User: An arginine leads into a run of hydrophobic loop residues on my target, a DUF402 domain-containing protein. How does this nanobody meet it?

Target: MLQDFQAGDFLIFQLEAAFALLRVLDVAETDGEIVWHVAVYRDLFLDSETADIAIDNAEGLVIEIAHAALTNRAFESTQVAKMRNVPLNGAEHAAYEAWQTSADRHISDRSVRLLLGLR

Starting nanobody: EVQLVESGGGLVQPGGSLTLSCAASGSTSGIQILAWYRQAPGKKRELVAGITRIGGLTYMDSVKGRFTISRDNAKNSVYLQMNSLRAEDTAVYYCAAYVPLSPGSLEIEVYWGQGTLVTVSS

The two are predicted to dock like this:
């Protein structure tokens, strides 16, 4: 199922005790399969309002995962909700670009929760 | 590991003011959120106010305009200024720190202080 998210979206997801943010870097299609490219922040929030305010100063947020390529199943399993869209800058693409030129180009079938050691 | 010590609780009349303090020590560089909770007898512990690493503020609706959370990074301390106190504010107030367990993980440990009692009565 294609989600209605796009490059530059900030997305929020629920942890046990707080909310976390992720960032859509790109949505690509390879051989008819959707691959989601995301970054994840280490910063935490008690509600969506404070997360939304933090997006205005996103350069101050700490990156936990600079890039992950996810299958559509892995992305959907993360269970995210859209906050808002902000255009990406070139610095935000560096890890994704490195992945694009790498020989391995690993695509994870594990959700963001699993990549961060969560259940 | 983080230790939190609250102070400043006491007996106050309705309409009065108190300032609660919470000193954090230990591995404080990993703290992402500092918060005040309260628990009245027979009730669940509830969030009162929180401040994120980058200064985002959260308040429960019933304390907005009356309570102010602030932090002093130099002293590793968080404060709760409570004004216009009401009987329903009577509770044990707890300081909490939200800390991801290790780099590469967002599994959160919440550290708690022992609490400080606030009693608002005429």
């Amino acid at each position: 199922m294609l989600q209605d998210f796009q490059a530059g979206d900030f997305l929020i997801f629920q942890l046990e005790a707080a909310f976390a943010l992720l960032r859509v870097l790109d949505v690509a299609e390879t051989d008819g399969e959707i691959v989601w490219h995301v970054a994840v922040y280490r910063d935490l929030f008690l509600d969506s309002e404070t997360a939304d305010i933090a997006i205005d100063n996103a350069e101050g947020l700490v990156i936990e995962i600079a890039h992950a390529a996810l299958t559509n199943r892995a992305f959907e399993s993360t269970q995210v909700a859209k906050m808002r869209n902000v255009p990406l800058n070139g610095a935000e693409h560096a890890a994704y670009e490195a992945w694009q030129t790498s020989a391995d180009r690993h695509i994870s079938d594990r959700s963001v929760r699993l990549l961060l050691g969560l259940r | 590991e983080v230790q939190l010590v609250e102070s400043g609780g006491g007996l106050v009349q309705p309409g009065g003011s108190l300032t609660l303090s919470c000193a954090a020590s230990g591995s404080t560089s990993g703290i992402q959120i500092l918060a005040w909770y309260r628990q009245a007898p027979g009730k669940k512990r509830e969030l009162v106010a929180g401040i994120t690493r980058i200064g985002g503020l959260t308040y429960m609706d019933s304390v907005k305009g009356r309570f102010t959370i602030s932090r002093d990074n130099a002293k590793n301390s968080v404060y709760l200024q409570m004004n216009s106190l009401r009987a329903e504010d009577t509770a044990v107030y707890y300081c909490a720190a939200y800390v991801p367990l290790s780099p590469g993980s967002l599994e959160i440990e919440v550290y708690w202080g022992q609490g400080t009692l606030v009693t608002v009565s005429s």

Expert: Every structure and outcome here is computed, not measured. Numbering each chain sequentially, the target loop runs from Arg42 through Asp43, Leu44 and Phe45 to Leu46. The nanobody's Ile33 covers the three hydrophobic residues, its Arg53 pairs with the aspartate, and CDR3 lies against the arginine.

User: What comes of giving the nanobody leucine in place of Gly56, isoleucine in place of Tyr98, arginine in place of Pro100 and glutamate in place of Ile108?

Expert: The modelled interface improves, making this the working design. In CDR2, Leu56 reaches the target's helical Thr50, Ile53 and Ala54. In CDR3, Arg100 hydrogen-bonds to the target backbone at Tyr41 and Arg42, and Glu108 does so from Glu16 to Ala18. Ile98 keeps target Ala17 but leaves Leu46. No swap can take sole credit.

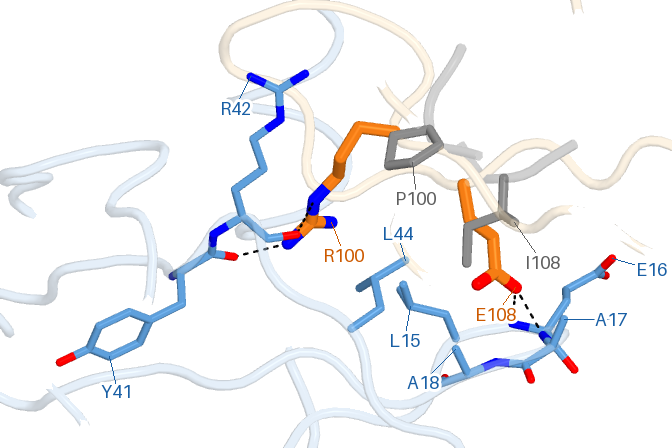
Glu108 and Arg100 near target Ala17 and Arg42, with old side chains gray, new ones orange and target residues blue. Each close-up shows one of several predicted models, with close polar atoms joined by dashes; the description keeps to bonds found in a majority of the models.

User: From there, what about lysine in place of Gln32, tyrosine in place of Thr52, phenylalanine in place of Leu56 and glutamate in place of Arg100?

Expert: That ranks far worse. Tyr52 gains target Phe45, Leu46 and Thr50, but positions 32 and 100 largely release target Arg42 and Leu44, and the nanobody's Arg53 loses its salt bridge.

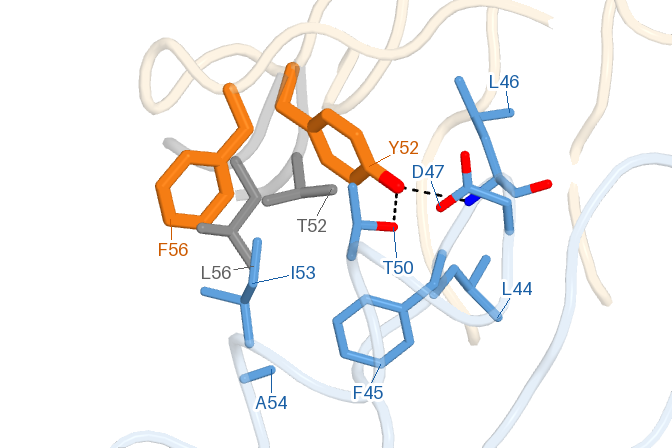
Tyr52 and Phe56 near target Phe45 and Ile53.

User: And histidine in place of Gln32, isoleucine in place of Arg100, methionine in place of Gly104 and alanine in place of Glu108?

Expert: The modelled interface deteriorates sharply. All three CDR3 positions lose their hydrogen bonds to the target, which hydrophobic replacements apparently cannot make up for.

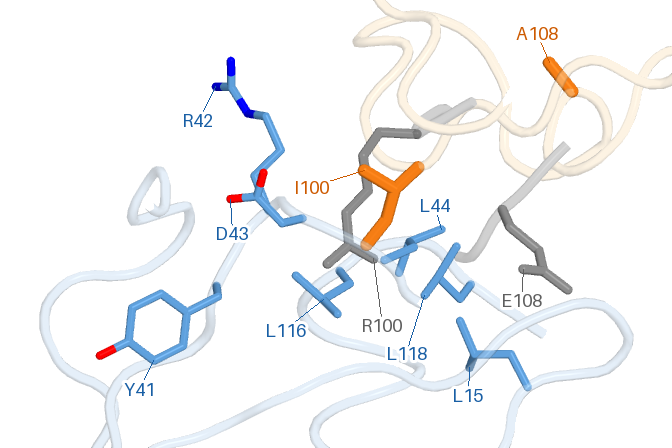
Ile100 and Ala108 with target Leu15, Leu44 and Leu118.

User: Suppose we restore glycine in place of Leu56 and isoleucine in place of Glu108?

Expert: The ranking hardly moves, so the working design stays. Ile108 trades backbone hydrogen bonds for contact with target Leu44, while the nanobody's Ile54 takes over target Ala54. The first round's gain therefore probably owes more to position 98, 100 or both.

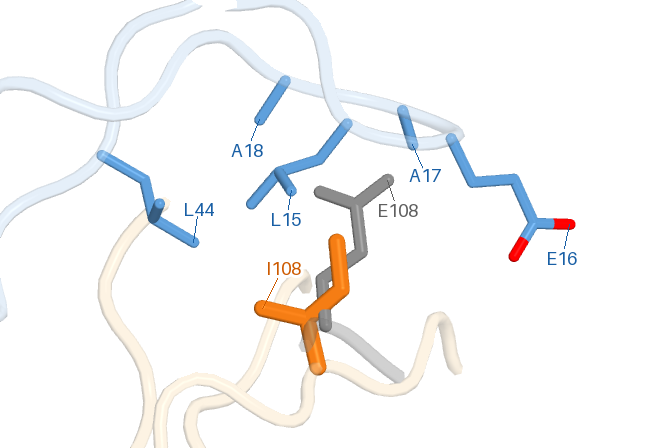
Ile108 beside target Leu15 and Leu44.

User: What of leucine in place of Ile33, phenylalanine in place of Thr52, tyrosine in place of Ile54 and methionine in place of Arg100?

Expert: It ranks far worse. The nanobody cannot be placed reliably on the target, so contacts offer no explanation.

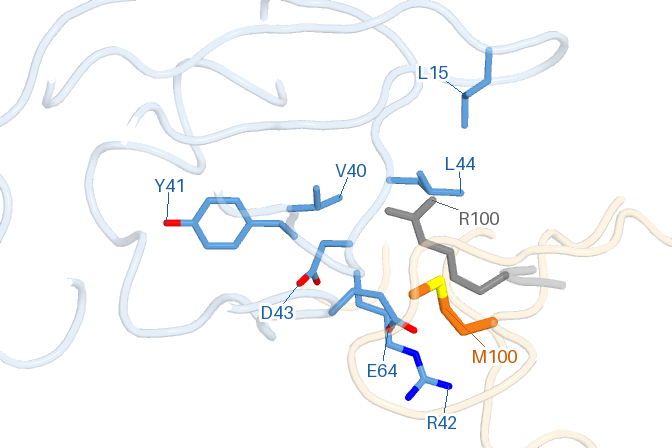
Met100, overlaid on the working design's pose, near target Arg42 and Leu44.

User: Next, tyrosine in place of Gly50 and phenylalanine in place of Leu106?

Expert: The modelled interface deteriorates. Tyr50 adds hydrogen bonds to target Leu46, Asp47 and Thr50, but Phe106 leaves the target's Phe13, Val40 and Val112. A rigid ring may fit that hydrophobic patch less well than leucine.

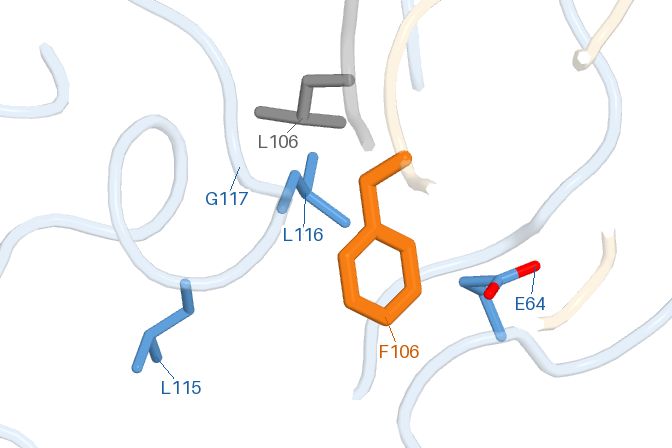
Phe106 near target Glu64 and Leu116, with the old binder overlaid on the new pose.

User: How about serine in place of Arg53 and asparagine in place of Arg100?

Expert: This pair ranks worse. Short, neutral Ser53 loses the salt bridge to target Asp43 and the bond to Gly60, while Asn100 keeps only a bond to target Arg42's backbone. Removing two positive charges may also matter at this acidic site.

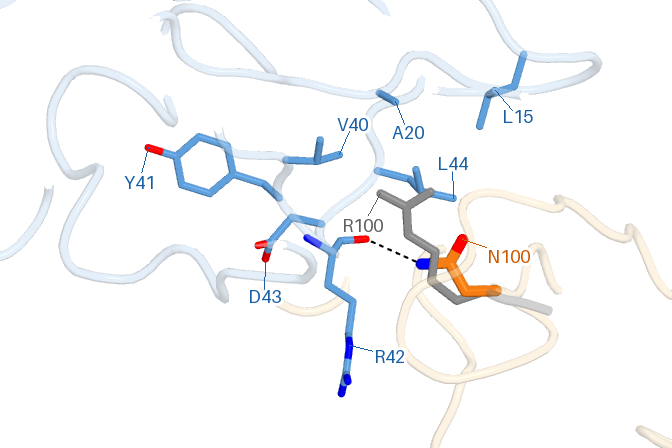
Asn100 beside target Tyr41 and Arg42.

User: Valine in place of Thr52, isoleucine in place of Leu56, glycine in place of Leu57 and aspartate in place of Ser105?

Expert: The design ranks worse. Ile56 retains the target helix and Val52 gains target Phe45, so the contacts explain little. Asp105 may be unwelcome near the target's similarly charged Glu64.

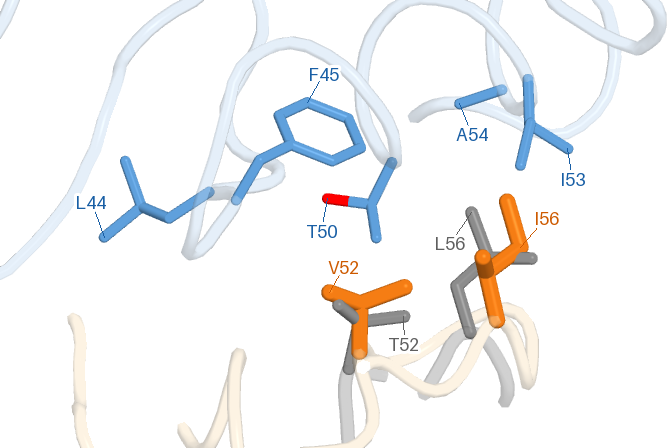
Ile56 and Val52 near target Ile53 and Phe45.

User: What follows from glutamine in place of Gly30 and leucine in place of Glu108?

Expert: The modelled interface deteriorates. Gln30 makes no lasting contact, and Leu108 gives up the bonds to the target backbone. Yet isoleucine lost those too in a round that held level, so the cause is unclear.

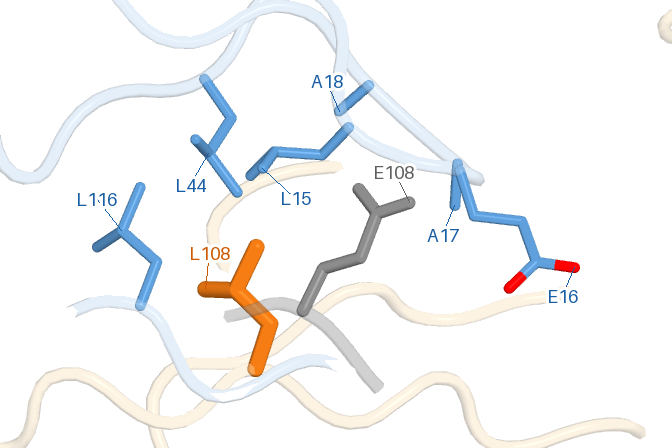
Leu108 near target Leu15 and Leu44.

User: Consider phenylalanine in place of Leu56, phenylalanine in place of Thr58, lysine in place of Pro103 and tyrosine in place of Gly104.

Expert: Together they rank far worse. Both phenylalanines keep the existing packing, but position 104 loses its backbone bond to target Glu64, and the nanobody's Arg53 its bond to target Gly60. Glycine may permit a CDR3 turn that larger residues resist.

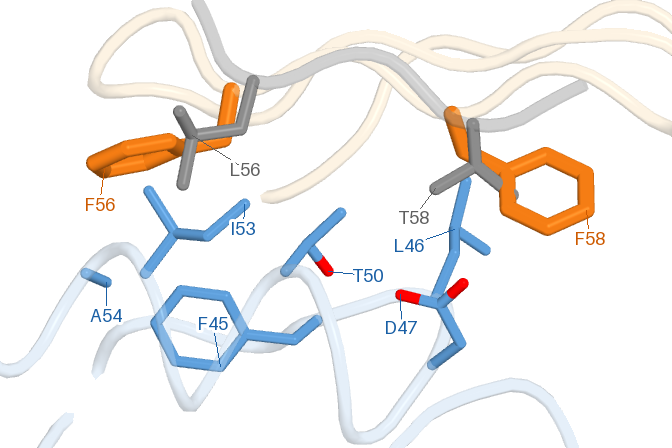
Phe56 and Phe58 near target Ile53, Leu46 and Asp47.

User: And glutamate in place of Ser29 with lysine in place of Arg100?

Expert: The ranking is essentially unchanged, and neither swap is kept. Glu29 stays clear of the target, while Lys100 loses arginine's hydrogen bonds and only grazes target Leu44. Positive charge may count for more than those bonds, or new CDR3 contacts with target Leu114, Leu116 and Gly117 may compensate.

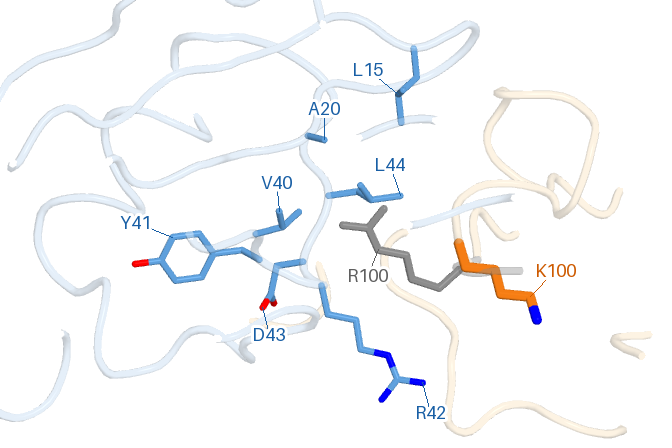
Lys100 near target Arg42, Asp43 and Leu44.

User: What about serine in place of Gly30, glycine in place of Leu56, tyrosine in place of Glu107 and lysine in place of Glu109?

Expert: This round comes out about level, leaving the working design as it is. Tyr107 meets target Gly117, while Ser30 and Lys109 find no partner. The nanobody's Thr52 and Ile54 regain target Phe45 and Ala54, perhaps covering for the missing leucine.

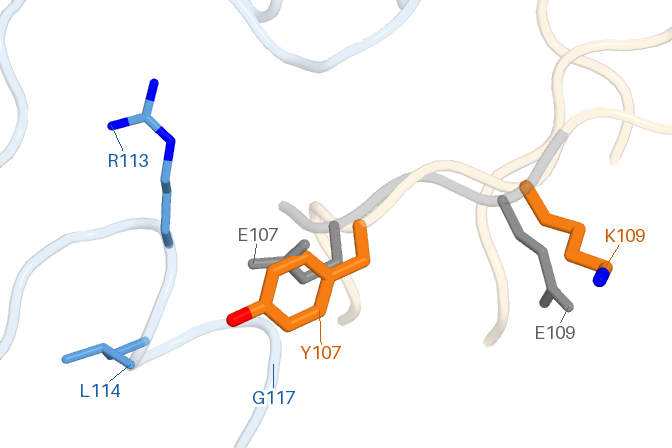
Tyr107 and Lys109 with target Arg113 and Gly117.

User: Lysine in place of Gly30, serine in place of Arg53, glutamate in place of Ile98 and lysine in place of Leu106?

Expert: The modelled interface deteriorates badly. The nanobody shifts, the salt bridge to target Asp43 disappears, and Lys106 abandons the hydrophobic patch. Glu98 sits against target Ala17 and Ala18, whose methyl groups offer its charge no partner.

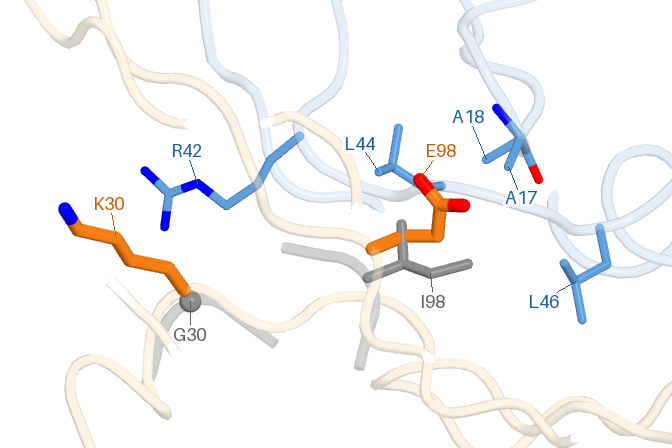
Glu98 and Lys30 with target Ala17, Ala18 and Arg42.

User: Then tyrosine in place of Arg53, serine in place of Leu57, tyrosine in place of Arg100 and aspartate in place of Glu107?

Expert: That combination ranks far worse. Tyr53 loses hold of the target, and Tyr100 rests on target Arg42 and Leu44 without hydrogen bonds. Aromatic bulk seems a poor substitute for the two arginines.

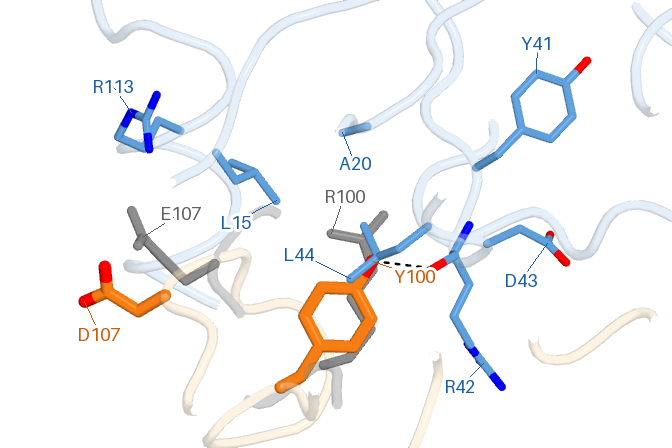
Tyr100 and Asp107 with target Arg42, Leu44 and Arg113.

User: How do glutamate in place of Gln32 and phenylalanine in place of Leu106 fare?

Expert: They rank worse. Glu32 forms a salt bridge with target Arg42 but also approaches Asp43, where repulsion may cancel the benefit. Phe106 again leaves target Val40, this time for Leu15 and Ala20.

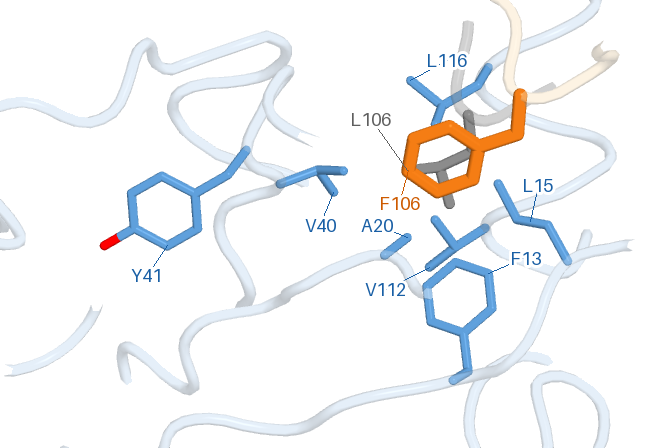
Phe106 among target Leu15, Ala20 and Leu116.

User: What about glycine in place of Ser102 and tyrosine in place of Glu109?

Expert: The modelled interface improves, and both swaps join the working design. The nanobody's Gly102 and Ser105 now bond through their backbones to target Arg42, and its Leu106 gains target Glu64 and Ile65. Glycine's flexibility may let CDR3 settle closer. Tyr109 makes no stable contact but removes a negative charge, so either swap could contribute.

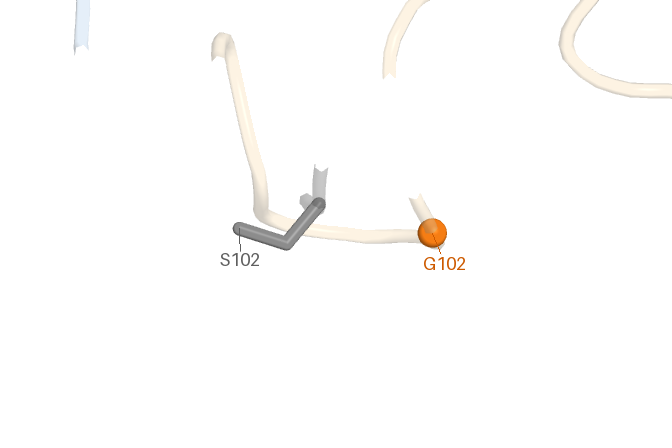
Glycine in place of Ser102, with no target residue near enough to draw.

User: And phenylalanine in place of Leu106 with aspartate in place of Glu108?

Expert: The result ranks worse. Asp108 preserves glutamate's hydrogen bonds, but Phe106 moves toward target Arg113 and Gly117, and CDR3's backbone bonds to target Arg42 vanish. The ring is the likelier cause, though it is never tested alone.

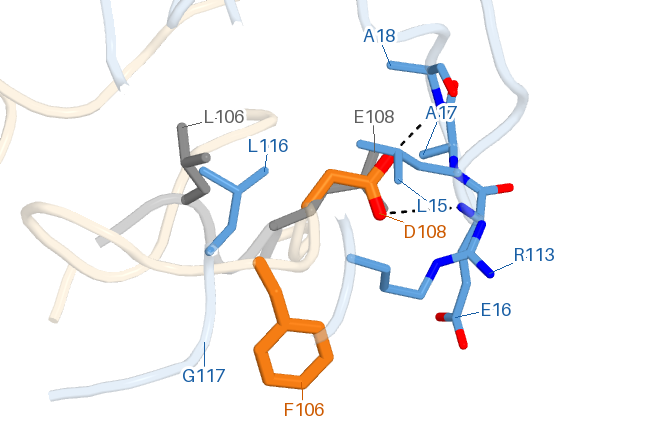
Asp108 and Phe106 near target Ala17 and Leu116.

User: Which design leads overall?

Expert: The one carrying Leu56, Ile98, Arg100, Gly102, Glu108 and Tyr109. It ranks far better than the start, with a confidently predicted interface.

Final nanobody: EVQLVESGGGLVQPGGSLTLSCAASGSTSGIQILAWYRQAPGKKRELVAGITRIGLLTYMDSVKGRFTISRDNAKNSVYLQMNSLRAEDTAVYYCAAIVRLGPGSLEEYVYWGQGTLVTVSS

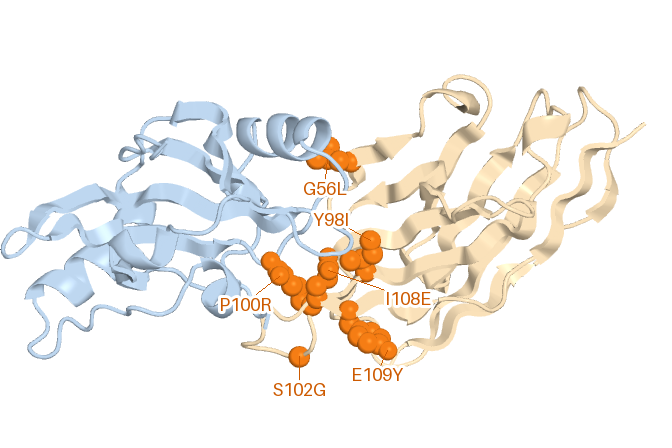
The final complex, with the target pale blue, the nanobody pale orange and changed side chains as orange spheres.

User: So what does this target want from a binder?

Expert: The predictions favor hydrophobic cover for target Leu44 to Leu46, supplied by the nanobody's Ile33 and Leu47, with positive charge alongside: Arg53 facing target Asp43, and arginine or possibly lysine at 100. They also favor a CDR3 with glycines at 102 and 104, offering backbone bonds to target Arg42 and Glu64, and leucine at 106 against target Val40 and Leu116.

Nanobody positions 56 and 108 look more tolerant, since glycine and isoleucine together do about as well as leucine and glutamate. Judging from swaps made in groups, the predictions disfavor removing the positive charges at 53 and 100, adding bulk at 104, or putting a ring or charge at 106. Designs with extra aromatics in CDR2 rank worse even when they gain contacts.